The target is a four-helix bundle protein from Bacteroidota, shown here as a sequence that may be one domain of it.

Target: MYTYNFEKLEIWQLSKNLTVMIYNTTKDFPDSEKFGITNQLRRAAVSIPTNIAEGVNKTSEKERSRYLQIAYGSSMEVISLLLISNELNYIYSEDLEKCRIIINEISNKINAYNRKLNTHSKS

Starting nanobody, numbered sequentially along the chain: EVQLVESGGGQVETGGSLRLSCQASGSTSSILLMAWFRQRPGKEREFVATILSDSGSTTYGSSVKGRFTISRDNAKSTVYLQMNSLKPEDTAVYYCYALLKKPESWGQGTQVTVSS

A model of the two together, with the target as the first chain:
């Protein structure tokens, strides 16, 4: 049985959990949002773990950073749409805060990764 | 599969300190992060602090930063919240939270009361 390297990464596990939380949370959104904010949230959420998985398989530092930046952008899209969803009363603040702490940790890990790469390239 | 038990709550004067504990049991290797949330009277549950299982990286809510410290003892599968310089607005039920590779887990909560 083969486990891909990205499956072992904490950042991928966090982003996978976020994606599942988004799908579960949006189940209760109004049907009128099926092709609106529900669709946009789910698309943005899925983009995070998929770009992390793709990026960590690259041998080029430049390519890895590019995919991680796409994942970072998708995580910002998710939090933006969640804040809007909360203002629309589609989600409770508790669910927003759970997602927020996960997104913050994903962001911190991407930033830490980039700092380590810059340190190695400058040393 | 993960059970969380909080302890260490109680009553303390303004400016005082308390240390909360959260002991995890069960499939603790599945934990990605642990966190503290709190629910003040009449308010929704709000984020307090988090610690990542692998890296040990910590993050704090703006209202507690500089006063509260989250830490862990891996040998005891326990996470702590050291609360210093307590204020009446810190009065809340404090909940332990664990994000797992599967669904999340919550503790039962421990009451903290800060008197004037």
């Amino acid at each position: 049985m083969y486990t891909y390297n990205f499956e072992k990464l904490e950042i991928w596990q966090l982003s996978k959990n976020l994606t599942v939380m988004i799908y579960n949370t949006t189940k209760d959104f109004p049907d009128s949002e099926k092709f609106g904010i529900t669709n946009q949230l789910r698309r943005a959420a899925v983009s995070i773990p998929t770009n992390i998985a793709e990026g960590v398989n690259k041998t080029s530092e430049k390519e890895r950073s590019r995919y991680l930046q796409i994942a970072y952008g998708s995580s910002m899209e998710v939090i933006s749409l969640l804040l809007i969803s909360n203002e629309l009363n589609y989600i409770y603040s508790e669910d927003l805060e759970k997602c927020r702490i996960i997104i913050n940790e994903i962001s911190n890990k991407i930033n830490a990764y980039n700092r380590k790469l810059n340190t190695h390239s400058k040393s | 599969e993960v059970q969380l038990v909080e302890s260490g709550g109680g009553q303390v004067e303004t400016g005082g300190s308390l240390r909360l504990s959260c002991q995890a049991s069960g499939s603790t290797s599945s934990i990605l992060l642990m966190a503290w949330f709190r629910q003040r009277p009449g308010k929704e549950r709000e984020f307090v602090a988090t610690i990542l299982s692998d890296s040990g990286s910590t993050t704090y809510g703006s209202s507690v930063k500089g006063r509260f410290t989250i830490s862990r003892d891996n040998a005891k599968s326990t996470v702590y919240l050291q609360m210093n310089s307590l204020k009446p607005e810190d009065t809340a039920v404090y909940y332990c939270y664990a994000l797992l590779k599967k669904p999340e887990s919550w503790g039962q909560g421990t009451q903290v009361t800060v008197s004037s």

Every structure and every effect described here was computed by a structure prediction model, not measured, and real binding may differ.

## Leu52Glu, in CDR2

The first design carried the substitution Leu52Glu, which was predicted to be harmless, with no real change in computed binding. In the starting nanobody, Leu52 lay against two acidic target residues, Glu10 and Glu105. The new Glu52 still packed on Glu105, and its negative charge now sat close to both acids. It also formed a salt bridge with the target's Lys109, while the binder's Asp54 lost a backbone hydrogen bond to Glu10. The attraction to Lys109 may have offset the repulsion from the two glutamates. The starting nanobody remained the working design.

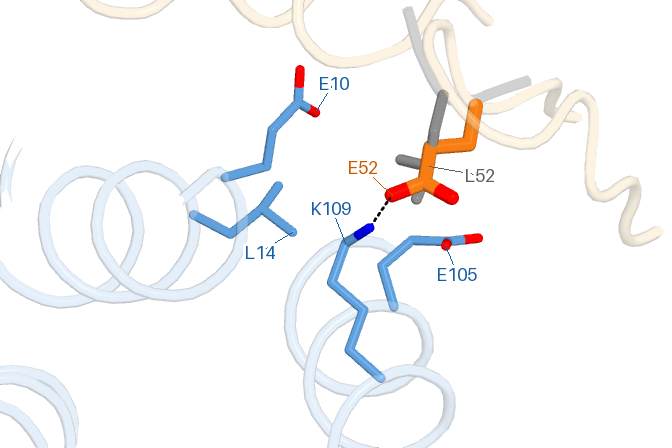
Close-up of Leu52Glu, with the old side chain in gray, the new one in orange and target residues Glu10, Leu14, Glu105 and Lys109 in blue. Dashes in these pictures mark polar contacts in a single prediction; the text goes by what most predictions agree on, which may be fewer bonds.

## Ser55Asp, in CDR2

Ser55Asp put a negative charge a little further along the same loop. It too was predicted to be harmless, and the design ranked level with the starting nanobody. Ser55 had made only marginal contact with the target's Glu10 and Lys109, and Asp55 made only marginal contact with Lys109. Nearby, the binder's Leu52 no longer packed on Glu10, and the backbone hydrogen bond from Asp54 to Glu10 disappeared. A side chain with so little contact before and after probably had little influence either way. The substitution was not carried forward.

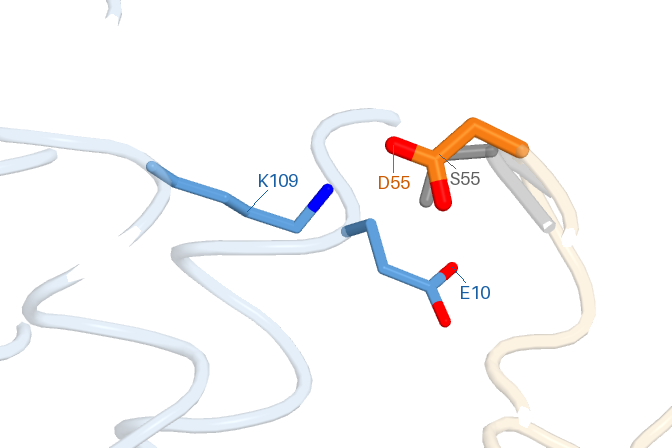
Close-up of Ser55Asp, with target residues Glu10 and Lys109.

## Ala35Asp, in CDR1

Next came Ala35Asp, and this design came out behind in the prediction. Ala35 is a small residue that sat at the margin of the target's Ile101. With aspartate in its place, the model no longer settled on a reliable arrangement of the two proteins, so there are no new contacts to read. One plausible reason is that a charged side chain is poorly suited to a place beside a greasy isoleucine. The working design kept Ala35.

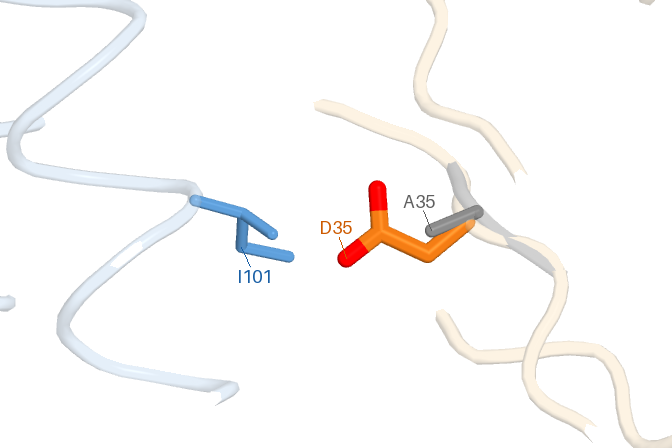
Close-up of Ala35Asp, with the variant laid onto the earlier design's pose and target residue Ile101 drawn.

## Tyr97Phe, in CDR3

Tyr97Phe removed a single hydroxyl group from an aromatic ring. Computed binding stayed about where it was. In the starting nanobody, Tyr97 only skimmed the target's Lys98, whereas Phe97 packed against it more fully. That closer contact brought no predicted gain, but the result does suggest that the hydroxyl was not essential, since the ring alone served as well. Tyrosine stayed in the working design.

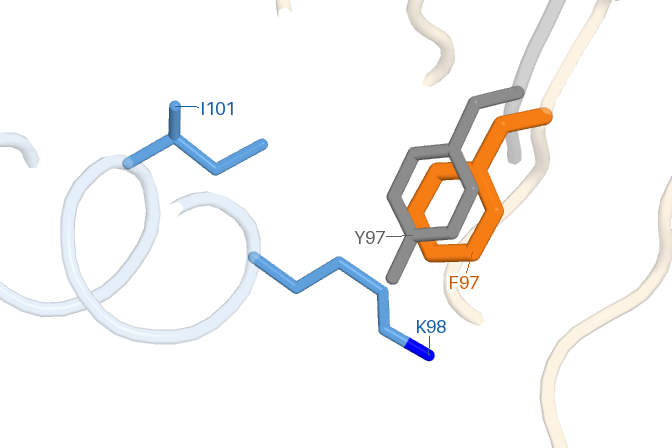
Close-up of Tyr97Phe, with target residues Lys98 and Ile101.

## Ser57Asn, in CDR2

Ser57Asn exchanged one small polar side chain for a longer one, and was expected to leave affinity essentially unchanged. Ser57 had touched the target's Glu105 only lightly. Asn57 did the same and also reached the edge of the target's Asn108. Meanwhile the binder's Leu52 lost its packing on Glu10. The extra length seems to have found nothing firm to hold, which fits the neutral result. The starting nanobody was still the working design.

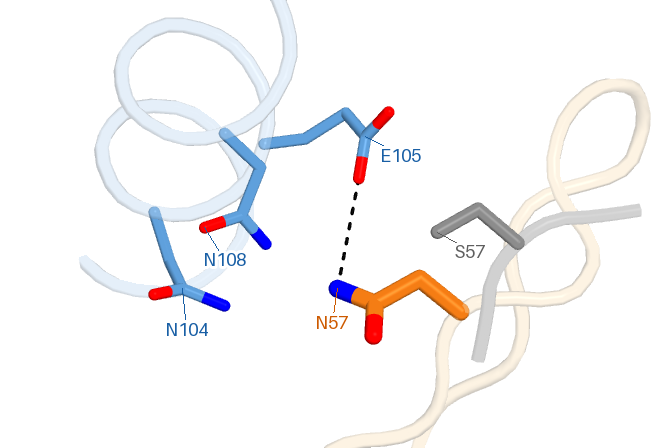
Close-up of Ser57Asn, with target residues Asn104, Glu105 and Asn108.

## Leu100Ala, in CDR3

Leu100Ala trimmed a large hydrophobic side chain down to a methyl group, and it was predicted to be helpful. The design moved ahead of the starting nanobody and became the new working design. The substituted residue itself explains little, because both Leu100 and Ala100 made only fleeting contact with the target's Asn17.

The changes lay elsewhere. The binder's Leu32 now also packed on Glu10, and its Trp106 on Glu94. Against that, Leu52 lost its packing on Glu10 and Asp54 its backbone hydrogen bond to the same residue. These shifts point both ways, so the contacts do not clearly account for the gain.

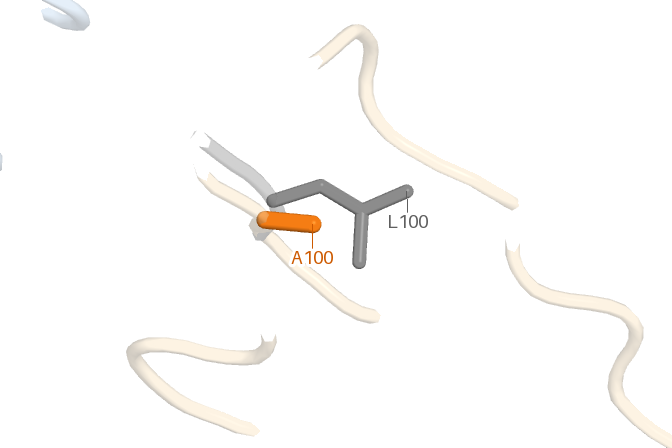
Close-up of Leu100Ala, where no target residue is close enough to be drawn.

## Leu32Phe, in CDR1

On the new working design, Leu32Phe replaced a branched hydrophobic side chain with an aromatic one. It was predicted to be harmless, neither raising nor lowering computed binding noticeably. Leu32 had packed on the target's Glu10, Gln13 and Leu14, and Phe32 packed on the same three residues. The likeliest reading is that either hydrophobic side chain can cover this patch. Leu32 was retained.

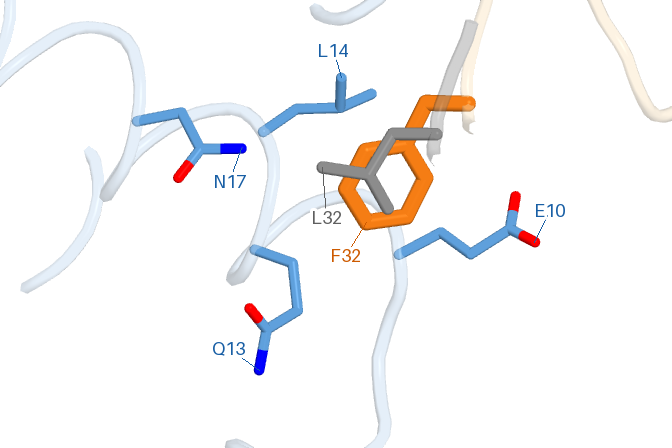
Close-up of Leu32Phe, with target residues Glu10, Gln13, Leu14 and Asn17.

## Leu99His, in CDR3

Leu99His was expected to reduce affinity, and the design fell behind. Leu99 had packed on the target's Asn17 and Ile102. His99 kept both contacts and added Met21, so the loss cannot be read from the residue's own contact list. Other parts of the interface did weaken: the binder's Leu32 came away from Glu10, Phe37 from Lys98, and Asp54 lost a salt bridge with Lys109. Histidine is more polar than leucine, which may make it a poorer partner for Ile102 and Met21. The working design kept Leu99.

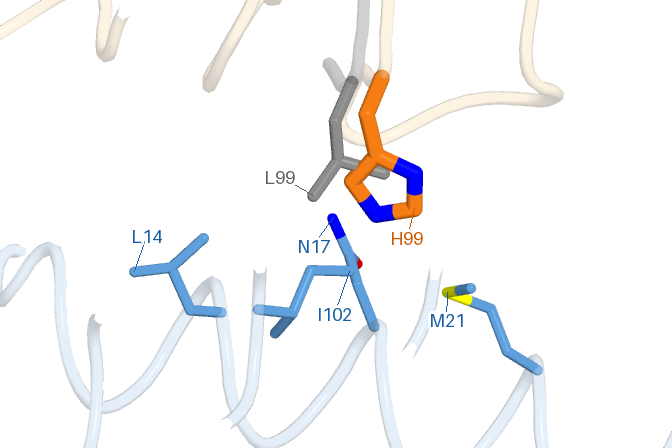
Close-up of Leu99His, with target residues Leu14, Asn17, Met21 and Ile102.

## Leu99Asp, in CDR3

The same position was then given a negative charge. Leu99Asp also came out behind in the prediction. Asp99 gained a hydrogen bond to the target's Asn17 and still packed against it, but the contact Leu99 had made with Ile102 was gone. The new hydrogen bond evidently did not make up for what was lost. Together with the histidine result, this suggests that position 99 needs a hydrophobic side chain. Leu99 stayed.

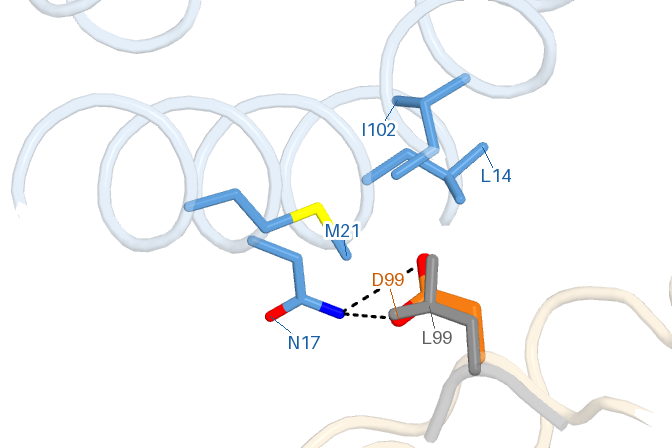
Close-up of Leu99Asp, with target residues Leu14, Asn17, Met21 and Ile102.

## Tyr97Gln, in CDR3

Tyr97Gln took away the aromatic ring and left a polar amide. It was predicted to be strongly harmful, and the design dropped far behind. In the working design, Tyr97 packed on the target's Lys98. With glutamine, the model lost its firm placement of the nanobody on the target, so no replacement contact can be described. Since phenylalanine had been tolerated here earlier, the ring is probably what mattered. Tyr97 was kept.

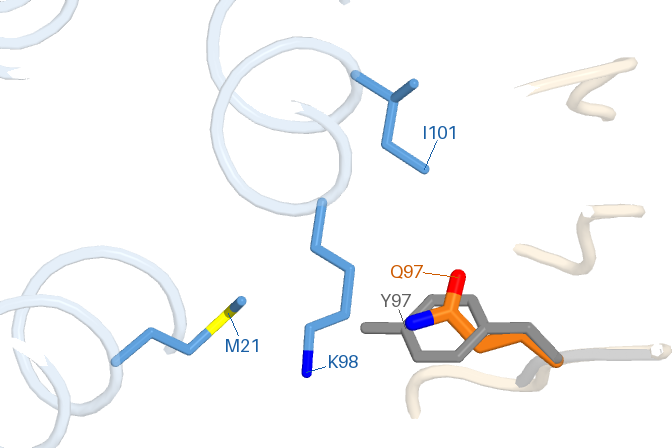
Close-up of Tyr97Gln, with the variant laid onto the earlier design's pose and target residues Met21, Lys98 and Ile101 drawn.

## Tyr97Phe again, in CDR3

Tyr97Phe had been tried on the starting nanobody, and here it was made on the version carrying Ala100. Once more it was predicted to be harmless, with no clear change in rank. Phe97 kept the packing on the target's Lys98 and added Ile101. Around it, the binder's Glu44 traded packing on Tyr92 for packing on Ser93, and Asp54 regained its backbone hydrogen bond to Glu10, while Leu32 lost packing on Glu10 and Arg45 on Glu94. Gains and losses appear to have roughly balanced. The working design was unchanged.

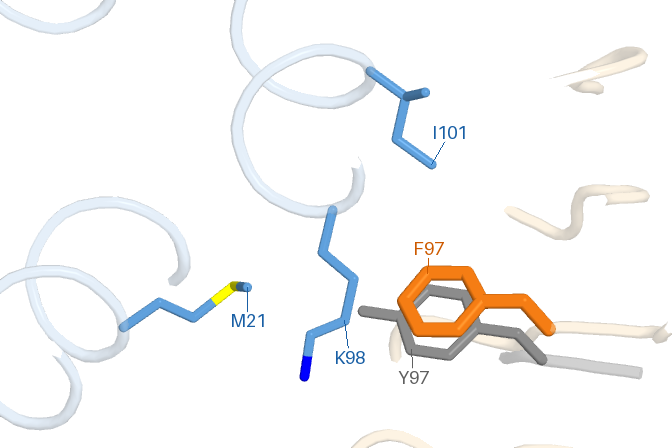
Close-up of Tyr97Phe in the later design, with target residues Met21, Lys98 and Ile101.

## Asp54Ser, in CDR2

Asp54Ser removed a negative charge, and computed binding held steady. Asp54 had been in a mixed position: it formed a salt bridge with the target's Lys109, yet it packed against Glu10, which carries the same charge. Ser54 gave up the salt bridge and made a hydrogen bond to Glu10 instead. Losing the attraction and the repulsion together may explain why so little changed. Asp54 remained in place.

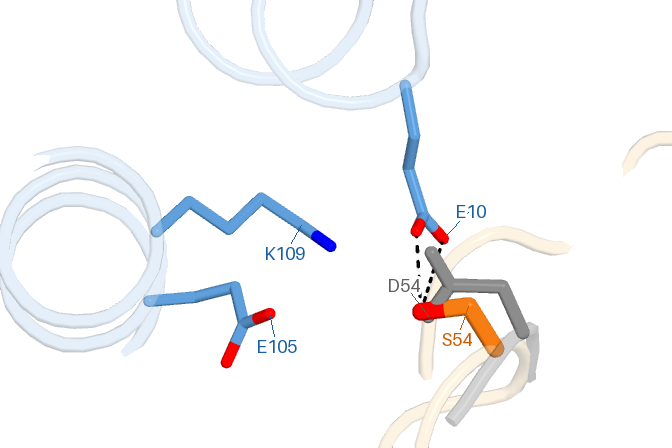
Close-up of Asp54Ser, with target residues Glu10, Glu105 and Lys109.

## Tyr97Glu, in CDR3

Tyr97Glu placed an acidic side chain where Tyr97 packed on the target's Lys98. On paper, opposite charges might have attracted. In the prediction the design did far worse, and the model gave no dependable pose from which to judge whether a salt bridge formed. The outcome matched that of glutamine and contrasted with that of phenylalanine, which again suggests that an aromatic ring is required. The substitution was dropped.

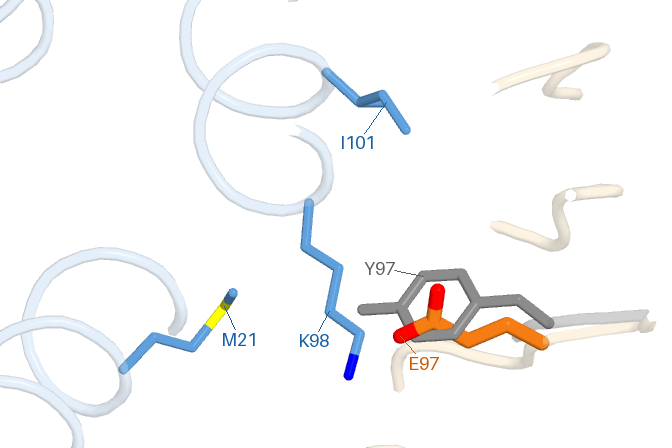
Close-up of Tyr97Glu, with target residues Met21, Lys98 and Ile101.

## Leu33Asp, in CDR1

Leu33Asp was predicted to be severely harmful. Leu33 had only light contact with the target's Leu14 and Ile101, so it might have looked expendable. Yet with aspartate there, the predicted complex lost its definition, and no contacts could be assigned. Both target neighbors are hydrophobic, and a negative charge beside them is likely to be unfavorable. The working design kept Leu33.

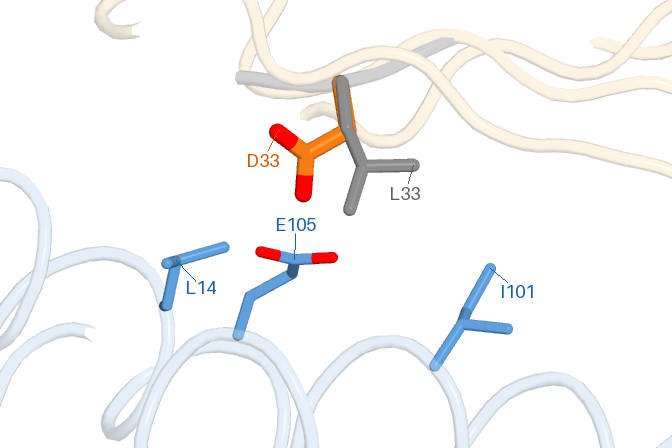
Close-up of Leu33Asp, with the variant laid onto the earlier design's pose and target residues Leu14, Ile101 and Glu105 drawn.

## Leu33Phe, in CDR1

Leu33Phe went the other way at the same position, toward a larger hydrophobic side chain. It was expected to enhance affinity, and it was carried forward into the working design. Where Leu33 had only brushed the target, Phe33 packed on Ile101 and Ile102. The binder's Phe37 lost its packing on Lys98 in the process. The bigger aromatic side chain probably covered the isoleucines better than leucine could.

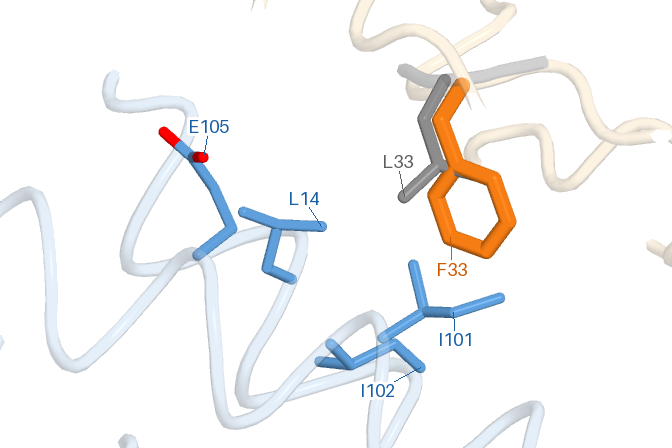
Close-up of Leu33Phe, with target residues Leu14, Ile101, Ile102 and Glu105.

## Leu52Phe, in CDR2

Leu52Phe returned to the position where glutamate had made no difference. This time computed binding went up, and the design became the working one. Leu52 had by then been packing only on the target's Glu105. Phe52 kept that contact and added Leu14 and Ile101. Nearby, the binder's Ser55 and Ser57 each gained a hydrogen bond to Glu105, and Leu99 now packed on Met21. The added hydrophobic contact is a reasonable explanation for the gain, though the neighboring changes may have contributed.

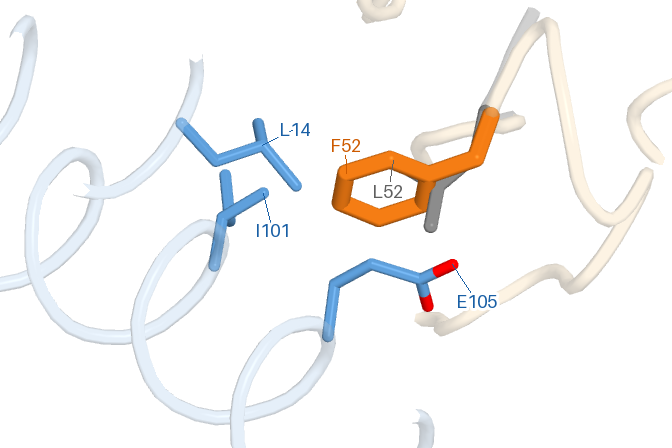
Close-up of Leu52Phe, with target residues Leu14, Ile101 and Glu105.

## Pro103Gly, in CDR3

Pro103Gly replaced the most rigid residue with the most flexible one, and the design came out ahead of the one before it, so it was carried forward. Pro103 had no lasting contact with the target, and Gly103 merely grazed Asn17. The clearer change was next door, where the backbone of the binder's Lys101 gained a hydrogen bond to Asn17. In exchange, Ser57 lost its hydrogen bond to Glu105. A more flexible loop may have let Lys101 settle closer, but the contacts alone cannot prove it.

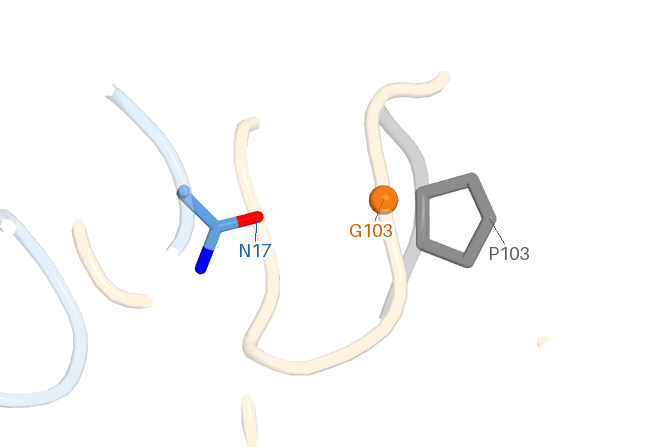
Close-up of Pro103Gly, with target residue Asn17.

This last version was the best overall, and was predicted to bind far better than the starting nanobody. It carries Leu33Phe, Leu52Phe, Leu100Ala and Pro103Gly.

Final design: EVQLVESGGGQVETGGSLRLSCQASGSTSSILFMAWFRQRPGKEREFVATIFSDSGSTTYGSSVKGRFTISRDNAKSTVYLQMNSLKPEDTAVYYCYALAKKGESWGQGTQVTVSS

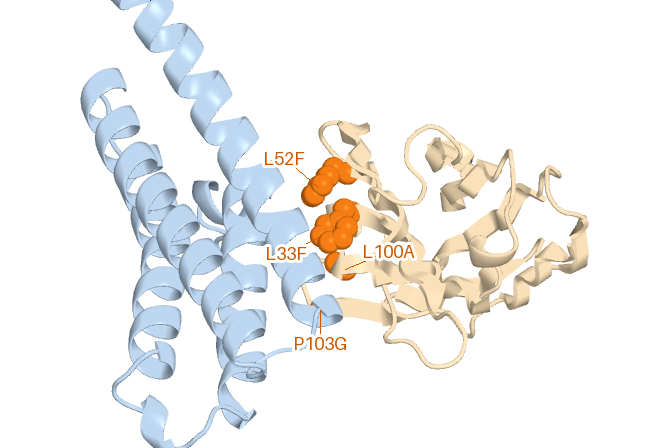
The whole final complex, with the target in pale blue, the binder in pale orange and the side chains that differ from the start as orange spheres.

## What this target wants from a binder

The predictions favor a hydrophobic center built from CDR1, CDR2 and CDR3, facing the target's Leu14, Met21, Ile101 and Ile102. Binder positions 33 and 52 did best with phenylalanine. Position 99 favored leucine over both histidine and aspartate, and position 32 accepted leucine or phenylalanine. Position 97, beside Lys98, called for an aromatic ring: tyrosine and phenylalanine were equivalent, while glutamine and glutamate were both very costly.

Charge is best kept out of that center. Aspartate was predicted to be harmful at positions 33, 35 and 99. Toward the rim, near Glu10, Glu105 and Lys109, polar and charged side chains were tolerated: positions 54, 55 and 57 hardly responded to the changes tried, and even glutamate at 52 was neutral, though phenylalanine served better there.

In CDR3, the smaller residues at 100 and 103 were each predicted to help, for reasons the contacts leave partly open. In the final model, Arg45 pairs with the target's Glu94 and Glu104 with its Lys98. Neither binder residue was varied, so keeping these charge pairs is sensible, but their importance is untested.